Target, a Spo0A domain protein from Thomasclavelia: MNREFSIVILPKDQMIEKNSRDKNIFIMKRLYEIFLSIGAPNHLNGFGYLVSAIKRSCSDIEILTEITKELYPSVAREYSTTSSRVEQSIRHIIKVIWSNGNLVELEKMFGYRAKHRPCNSEFISMVTDRLLSEYKIYNE

Starting nanobody, numbered sequentially rather than by an antibody scheme: QLQLVESGGGLVQAGGSMRLSCAASGSISAYNMGWHRQAPGKQRELVAAIGLHTTHYDDSVKGRFTISRDNTKNTVYLQMNSLKVEDTAVYYCARYDPFDGGKAYWGQGTQVTVSS

The site centred on the target's helical face from S125 to I137, with K108 and the loop around Y112 alongside. The binder's CDR1 lay against target K136 and I137, its CDR2 gathered around D129, and its CDR3 reached R130, E134 and K108. All structures and binding effects here were computed by a predictive model, not measured. Each mutant was made from and compared with the baseline, meaning the best design up to that point.

## Mutant 1: T54G/F99E

Binder T54 rested against target S125 and hydrogen-bonded to D129, while binder F99 lay against E134. Predicted binding deteriorated sharply, and no reliable complex emerged. Lost packing may have been responsible, but the two substitutions could not be separated.

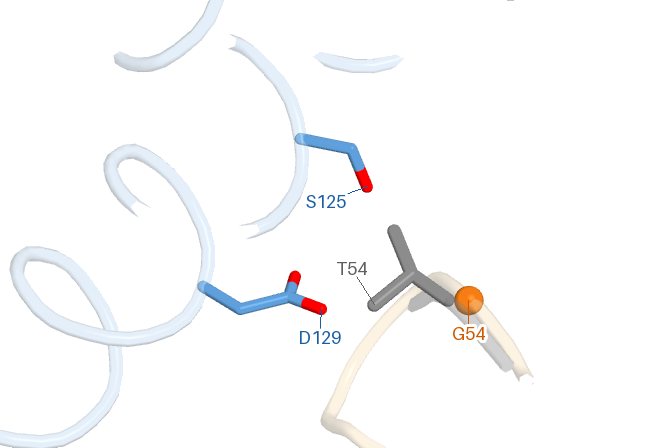
T54G beside target S125 and D129, with the old side chain gray, the new residue orange and the target blue. These views use one predicted model apiece and draw its polar contacts as dashes; the text counts only contacts that most of the models share.

## Mutant 2: T54I/P98Y

T54 changed again, together with P98, which touched target I137 and made a backbone hydrogen bond to R130. The change decreased predicted affinity. I54 contacted target S125, M126 and D129 without threonine's hydrogen bonds, and Y98 lay against R130 and E134. Binder D100 and G101 both lost target K108, suggesting that the bulky tyrosine displaced CDR3.

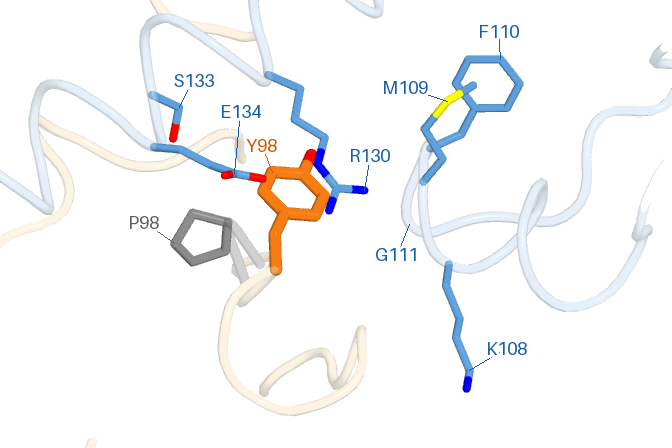
P98Y with target K108, R130 and E134.

## Mutant 3: Y31M/G51K

Y31 in CDR1 leaned on target I137, and G51 in CDR2 only grazed D129. Versus the baseline, this mutant was predicted to bind far worse. M31 still touched I137, and K51 hydrogen-bonded to the backbone of target F110, so the contacts did not explain the drop.

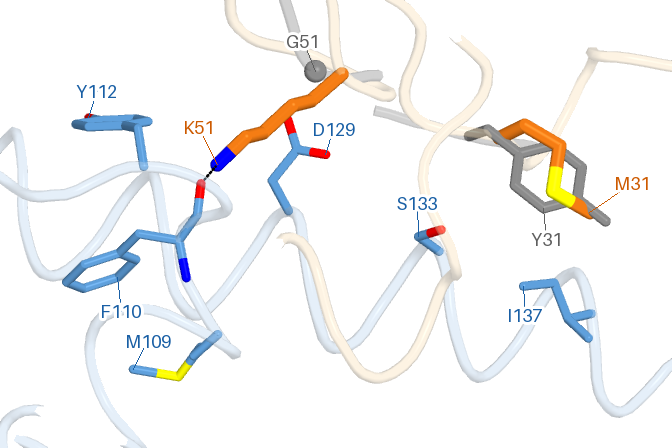
G51K and Y31M with target F110, D129 and I137.

## Mutant 4: S29E/L52Q/H56L

S29 in CDR1 made a backbone hydrogen bond to target K136. In CDR2, L52 sat against target L132 and S133, and H56 against Y112. The model suggested much lower affinity than before and could not place the binder with confidence. Making L52 polar opposite a leucine was one plausible cause.

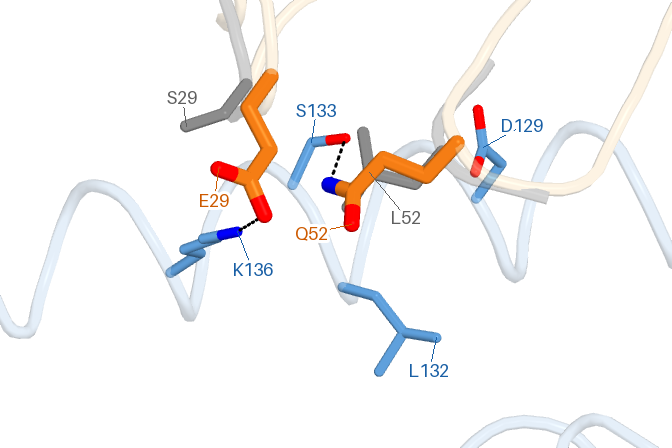
L52Q and S29E with target L132, S133 and K136.

## Mutant 5: Y31S/G101S

Y31 covered target I137, and G101 in CDR3 shared a backbone-to-backbone hydrogen bond with target K108. The substitutions greatly reduced predicted affinity. S31 merely brushed target S133, and S101 touched K108 without the hydrogen bond. Either loss could have mattered.

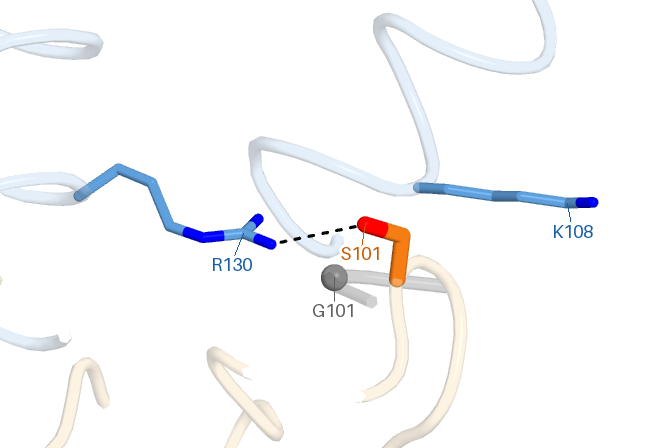
G101S near target K108 and R130, with the old binder overlaid on the new pose.

## Mutant 6: G51T/L52D/Y96L

G51 sat at the edge of target D129, L52 against L132 and S133, and Y96 in CDR3 against G111. Calculations indicated that the trio strongly disfavored complex formation, with no dependable pose. D52 would have put a negative charge near both a hydrophobic residue and an acid, a likely mismatch.

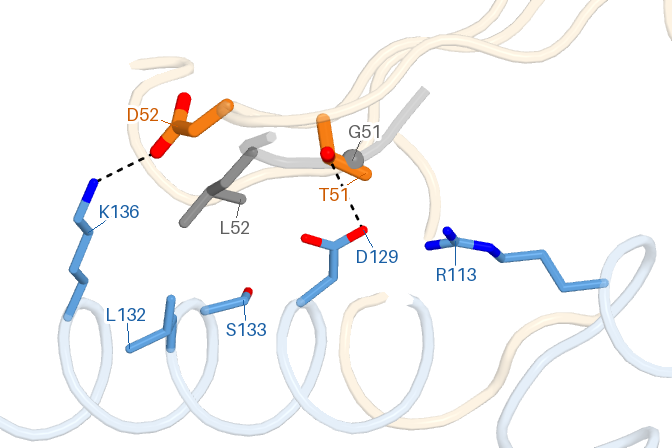
L52D and G51T with target D129, L132 and S133.

## Mutant 7: S29G/Y31F/L52Q

The original residues met target K136, I137 and the L132 and S133 patch, respectively. Modelled binding deteriorated greatly. G29 and F31 preserved their contacts, whereas Q52 gave up leucine's packing and made a backbone hydrogen bond to target D129. That pointed toward position 52, without excluding a role for the tyrosine hydroxyl.

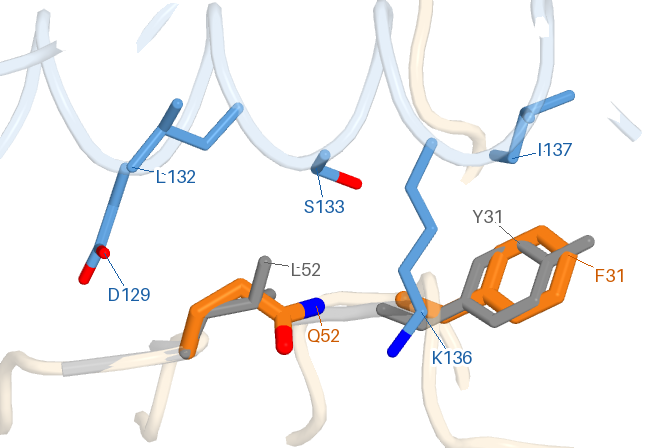
L52Q and Y31F with target D129, L132 and I137.

## Mutant 8: F99E/D100E

In CDR3, F99 touched target E134 and D100 touched K108. The change increased predicted affinity, and this mutant became the baseline.

Neither glutamate held a lasting target contact, and G101 lost its hydrogen bond. Elsewhere, binder K62 gained a salt bridge to target E122, P98 settled against R130, and H56 moved from Y112 to M126. The benefit was therefore probably indirect. Tolerance of F99E here also cast suspicion on T54G in mutant 1.

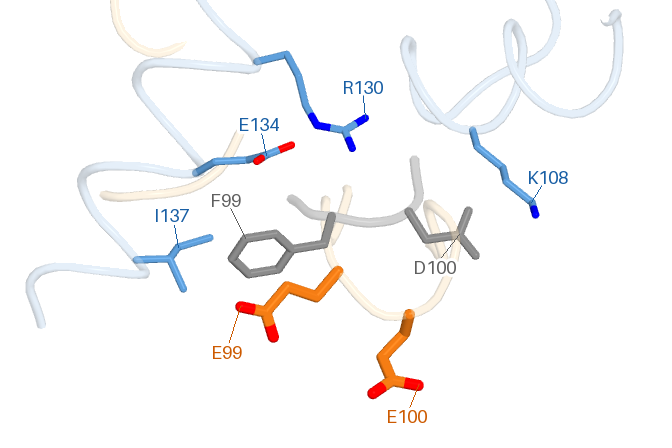
F99E and D100E with target K108, R130 and E134.

## Mutant 9: N32T/E99L

N32 in CDR1 skimmed target D129, R130 and S133, while E99 had no stable partner. This mutant was predicted to bind better than the baseline, and both substitutions were carried forward.

T32 only grazed D129, and L99 restored packing against target E134. Binder L52 gained a backbone hydrogen bond to D129 as T54 lost one, and H56 returned to target Y112. Recovered packing or a better fit of the compact threonine may have helped.

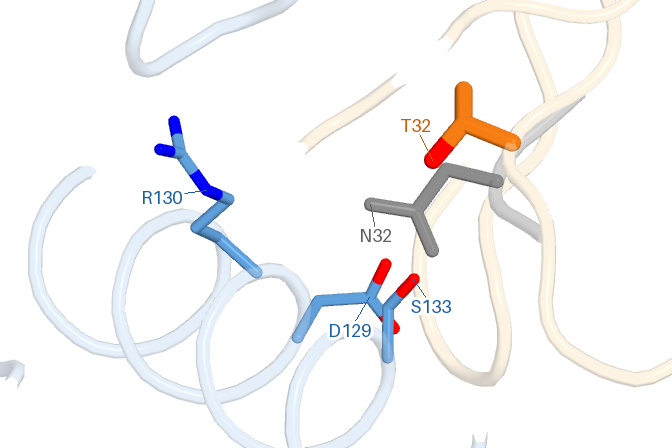
N32T with target D129, R130 and S133.

## Mutant 10: G51K/H56G

G51 lay just within reach of target D129, and H56 rested on Y112. The model put affinity far lower than before and found no convincing pose. Crowding by lysine and removal of the histidine ring were both possible causes.

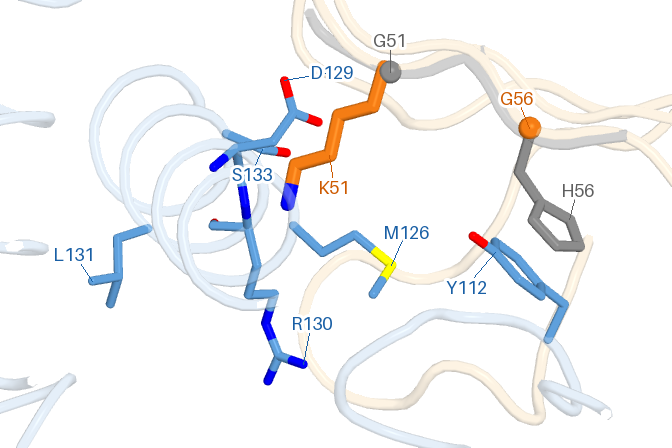
G51K and H56G overlaid on the earlier design's pose, near target Y112, M126 and D129.

## Mutant 11: T54I/L99F/E100D

T54 now touched target S125 and D129 without hydrogen bonding, L99 met E134, and E100 had no steady contact. The substitutions enhanced predicted affinity and gave a new baseline, with CDR3 back at its starting sequence.

I54 added contact with target M126, a good chemical match for isoleucine. F99 kept E134, D100 and G101 regained target K108, and binder Y96 reached Y112. Unlike in mutant 2, I54 came with an intact CDR3 contact to K108, which suggested that P98Y had been the liability there, although position 32 also differed.

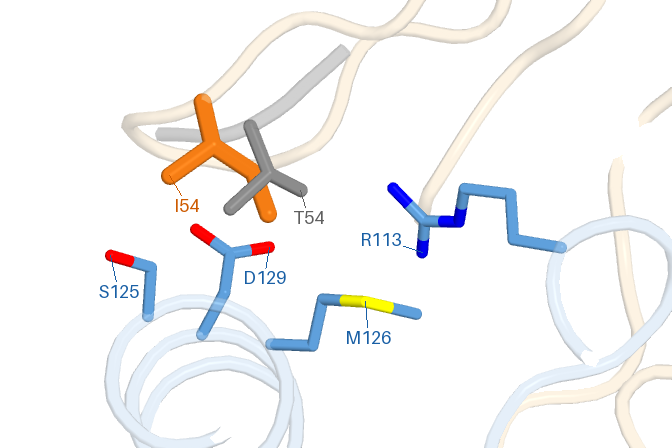
T54I with target S125, M126 and D129.

## Mutant 12: S29R/G51R/G101A

S29 lightly touched target K136 and E140, G51 grazed D129, and G101 bonded to the K108 backbone. Calculations indicated that complex formation was strongly disfavored, and the binder's placement was uncertain. The glycines may have provided space or backbone angles that larger residues could not.

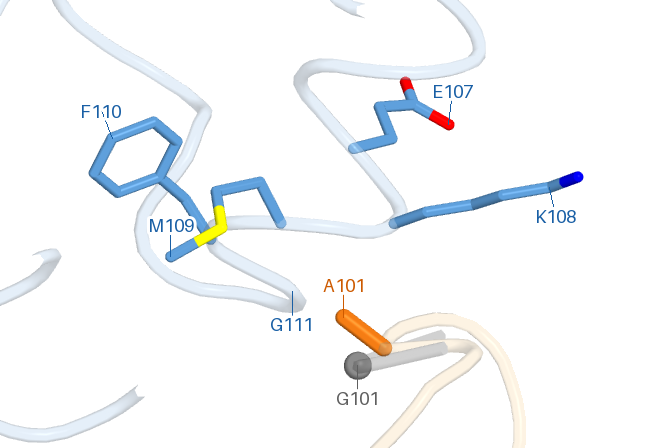
G101A overlaid on the earlier design's pose, beside target E107 through G111.

## Mutant 13: Y31Q/G51E/H53I

Y31 met target I137 and G51 bordered D129. H53 in CDR2 lay against target I61 and made a backbone hydrogen bond to D129. Expected binding deteriorated severely, leaving no trustworthy structure. Repulsion between binder E51 and target D129 may have added to the cost of filling the glycine's space.

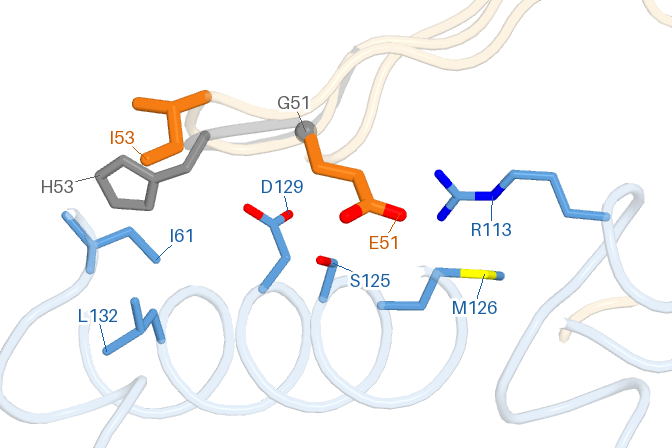
H53I and G51E overlaid on the earlier design's pose, near target I61 and D129.

## Mutant 14: A30V/Y31P/H56F

A30 in CDR1 made a backbone hydrogen bond to target S133 and nestled against K136 and I137. Y31 also touched I137, and H56 now contacted target R113. The change decreased computed affinity. The binder shifted, with V30 and P31 losing steady contact and F56 landing on target F5 and I7. Proline may have distorted CDR1, though it was not tested alone.

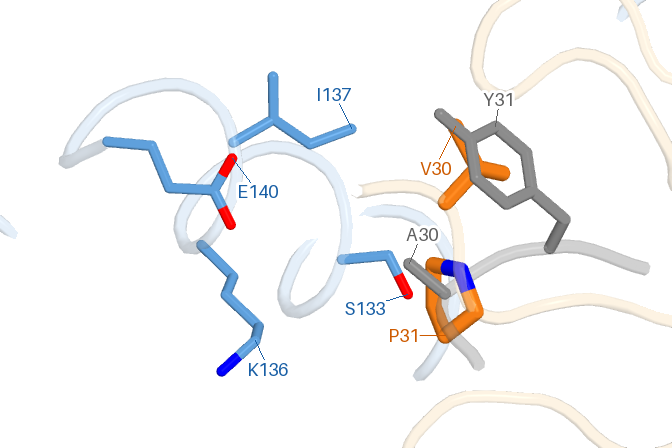
A30V and Y31P with target S133, K136 and I137.

## Mutant 15: S29R/I54K

S29 skirted target K136 and E140, while I54 sat against S125, M126 and D129. Versus the baseline, predicted binding was far worse, with no reliable pose. Lysine probably suited the M126 patch poorly despite the nearby acid, but R29 could also have contributed.

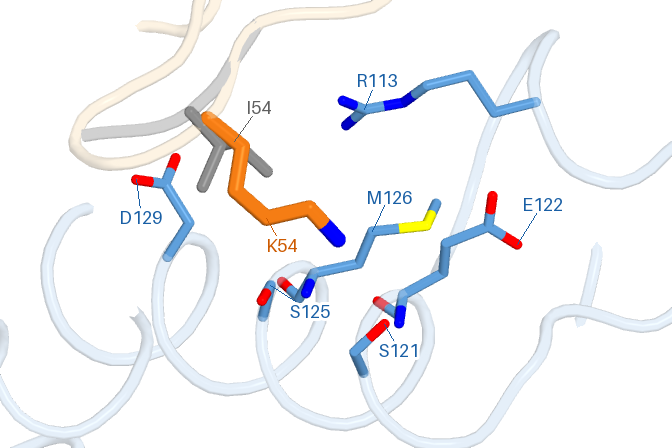
I54K overlaid on the earlier design's pose, near target S125, M126 and D129.

## Mutant 16: G51Q/G101N

G51 hardly contacted target D129, and G101 held the backbone of K108. The model left affinity much lower than before. Yet Q51 hydrogen-bonded to target R113 and touched D129, while N101 kept the backbone bond and reached M109. The contacts offered no explanation, though strain from replacing glycine was possible.

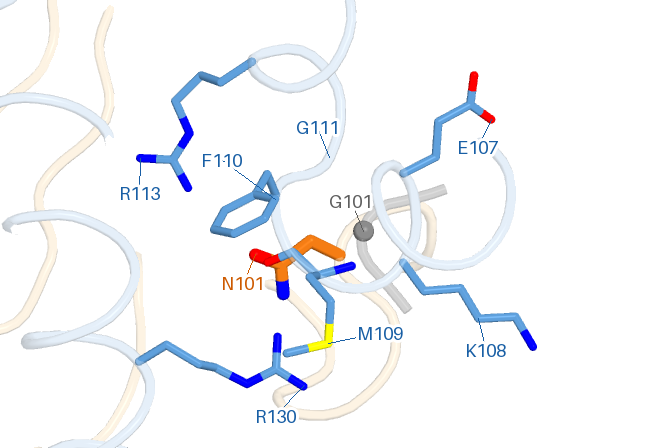
G101N with target K108, M109 and R113.

## Mutant 17: A30D/Y31L

A30 engaged target S133, K136 and I137, with Y31 also on I137. The substitutions sharply reduced predicted affinity. D30 kept the backbone hydrogen bond but came close to the like-charged target E140, and L31 only brushed S133. Repulsion and the loss of both residues' I137 packing were the likely costs.

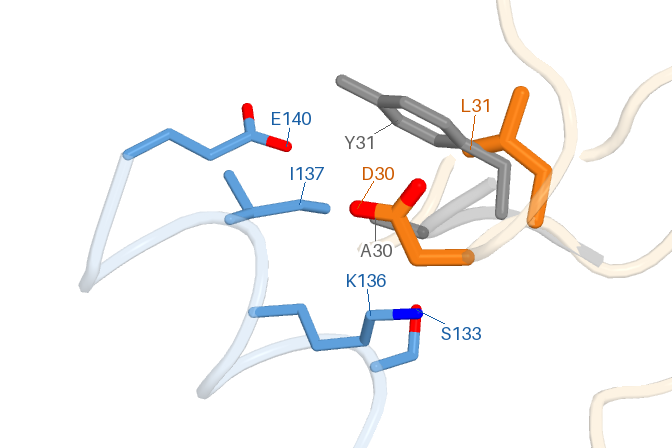
A30D and Y31L with target S133, I137 and E140.

## The best design and what the target wants

Mutant 11 was the best overall: QLQLVESGGGLVQAGGSMRLSCAASGSISAYTMGWHRQAPGKQRELVAAIGLHITHYDDSVKGRFTISRDNTKNTVYLQMNSLKVEDTAVYYCARYDPFDGGKAYWGQGTQVTVSS

It differed from the start only by N32T/T54I, yet was predicted to bind far better, with a confidently modelled interface. Neither substitution was tested alone.

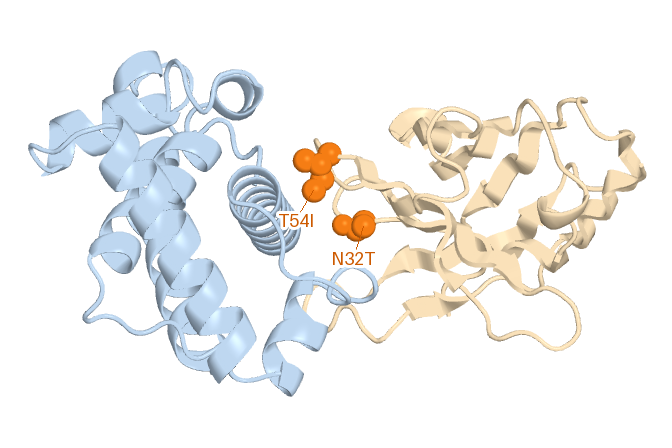
The final complex, with the target pale blue, the binder pale orange and the N32T/T54I side chains as orange spheres.

The predictions favored hydrophobic CDR2 side chains along the target helix: I54 against M126 and L52 against L132, with H53 on I61 and backbone hydrogen bonds to D129. In CDR1 they favored a small A30 and aromatic Y31 over target I137, followed by a compact T32. In CDR3, the preferred arrangement had Y96 on target Y112, P98 bonded to R130, and D100 and G101 at K108. Position 99 was more permissive, with glutamate, leucine and phenylalanine each appearing in an improved mutant.

The predictions disfavored mutants that replaced binder G51, G101 or Y31, made position 52 polar, put glycine or lysine at 54, or put an acid at 30 near target E140. Because substitutions always came in groups, these are patterns rather than isolated effects, and additional contacts alone did not ensure better predicted binding.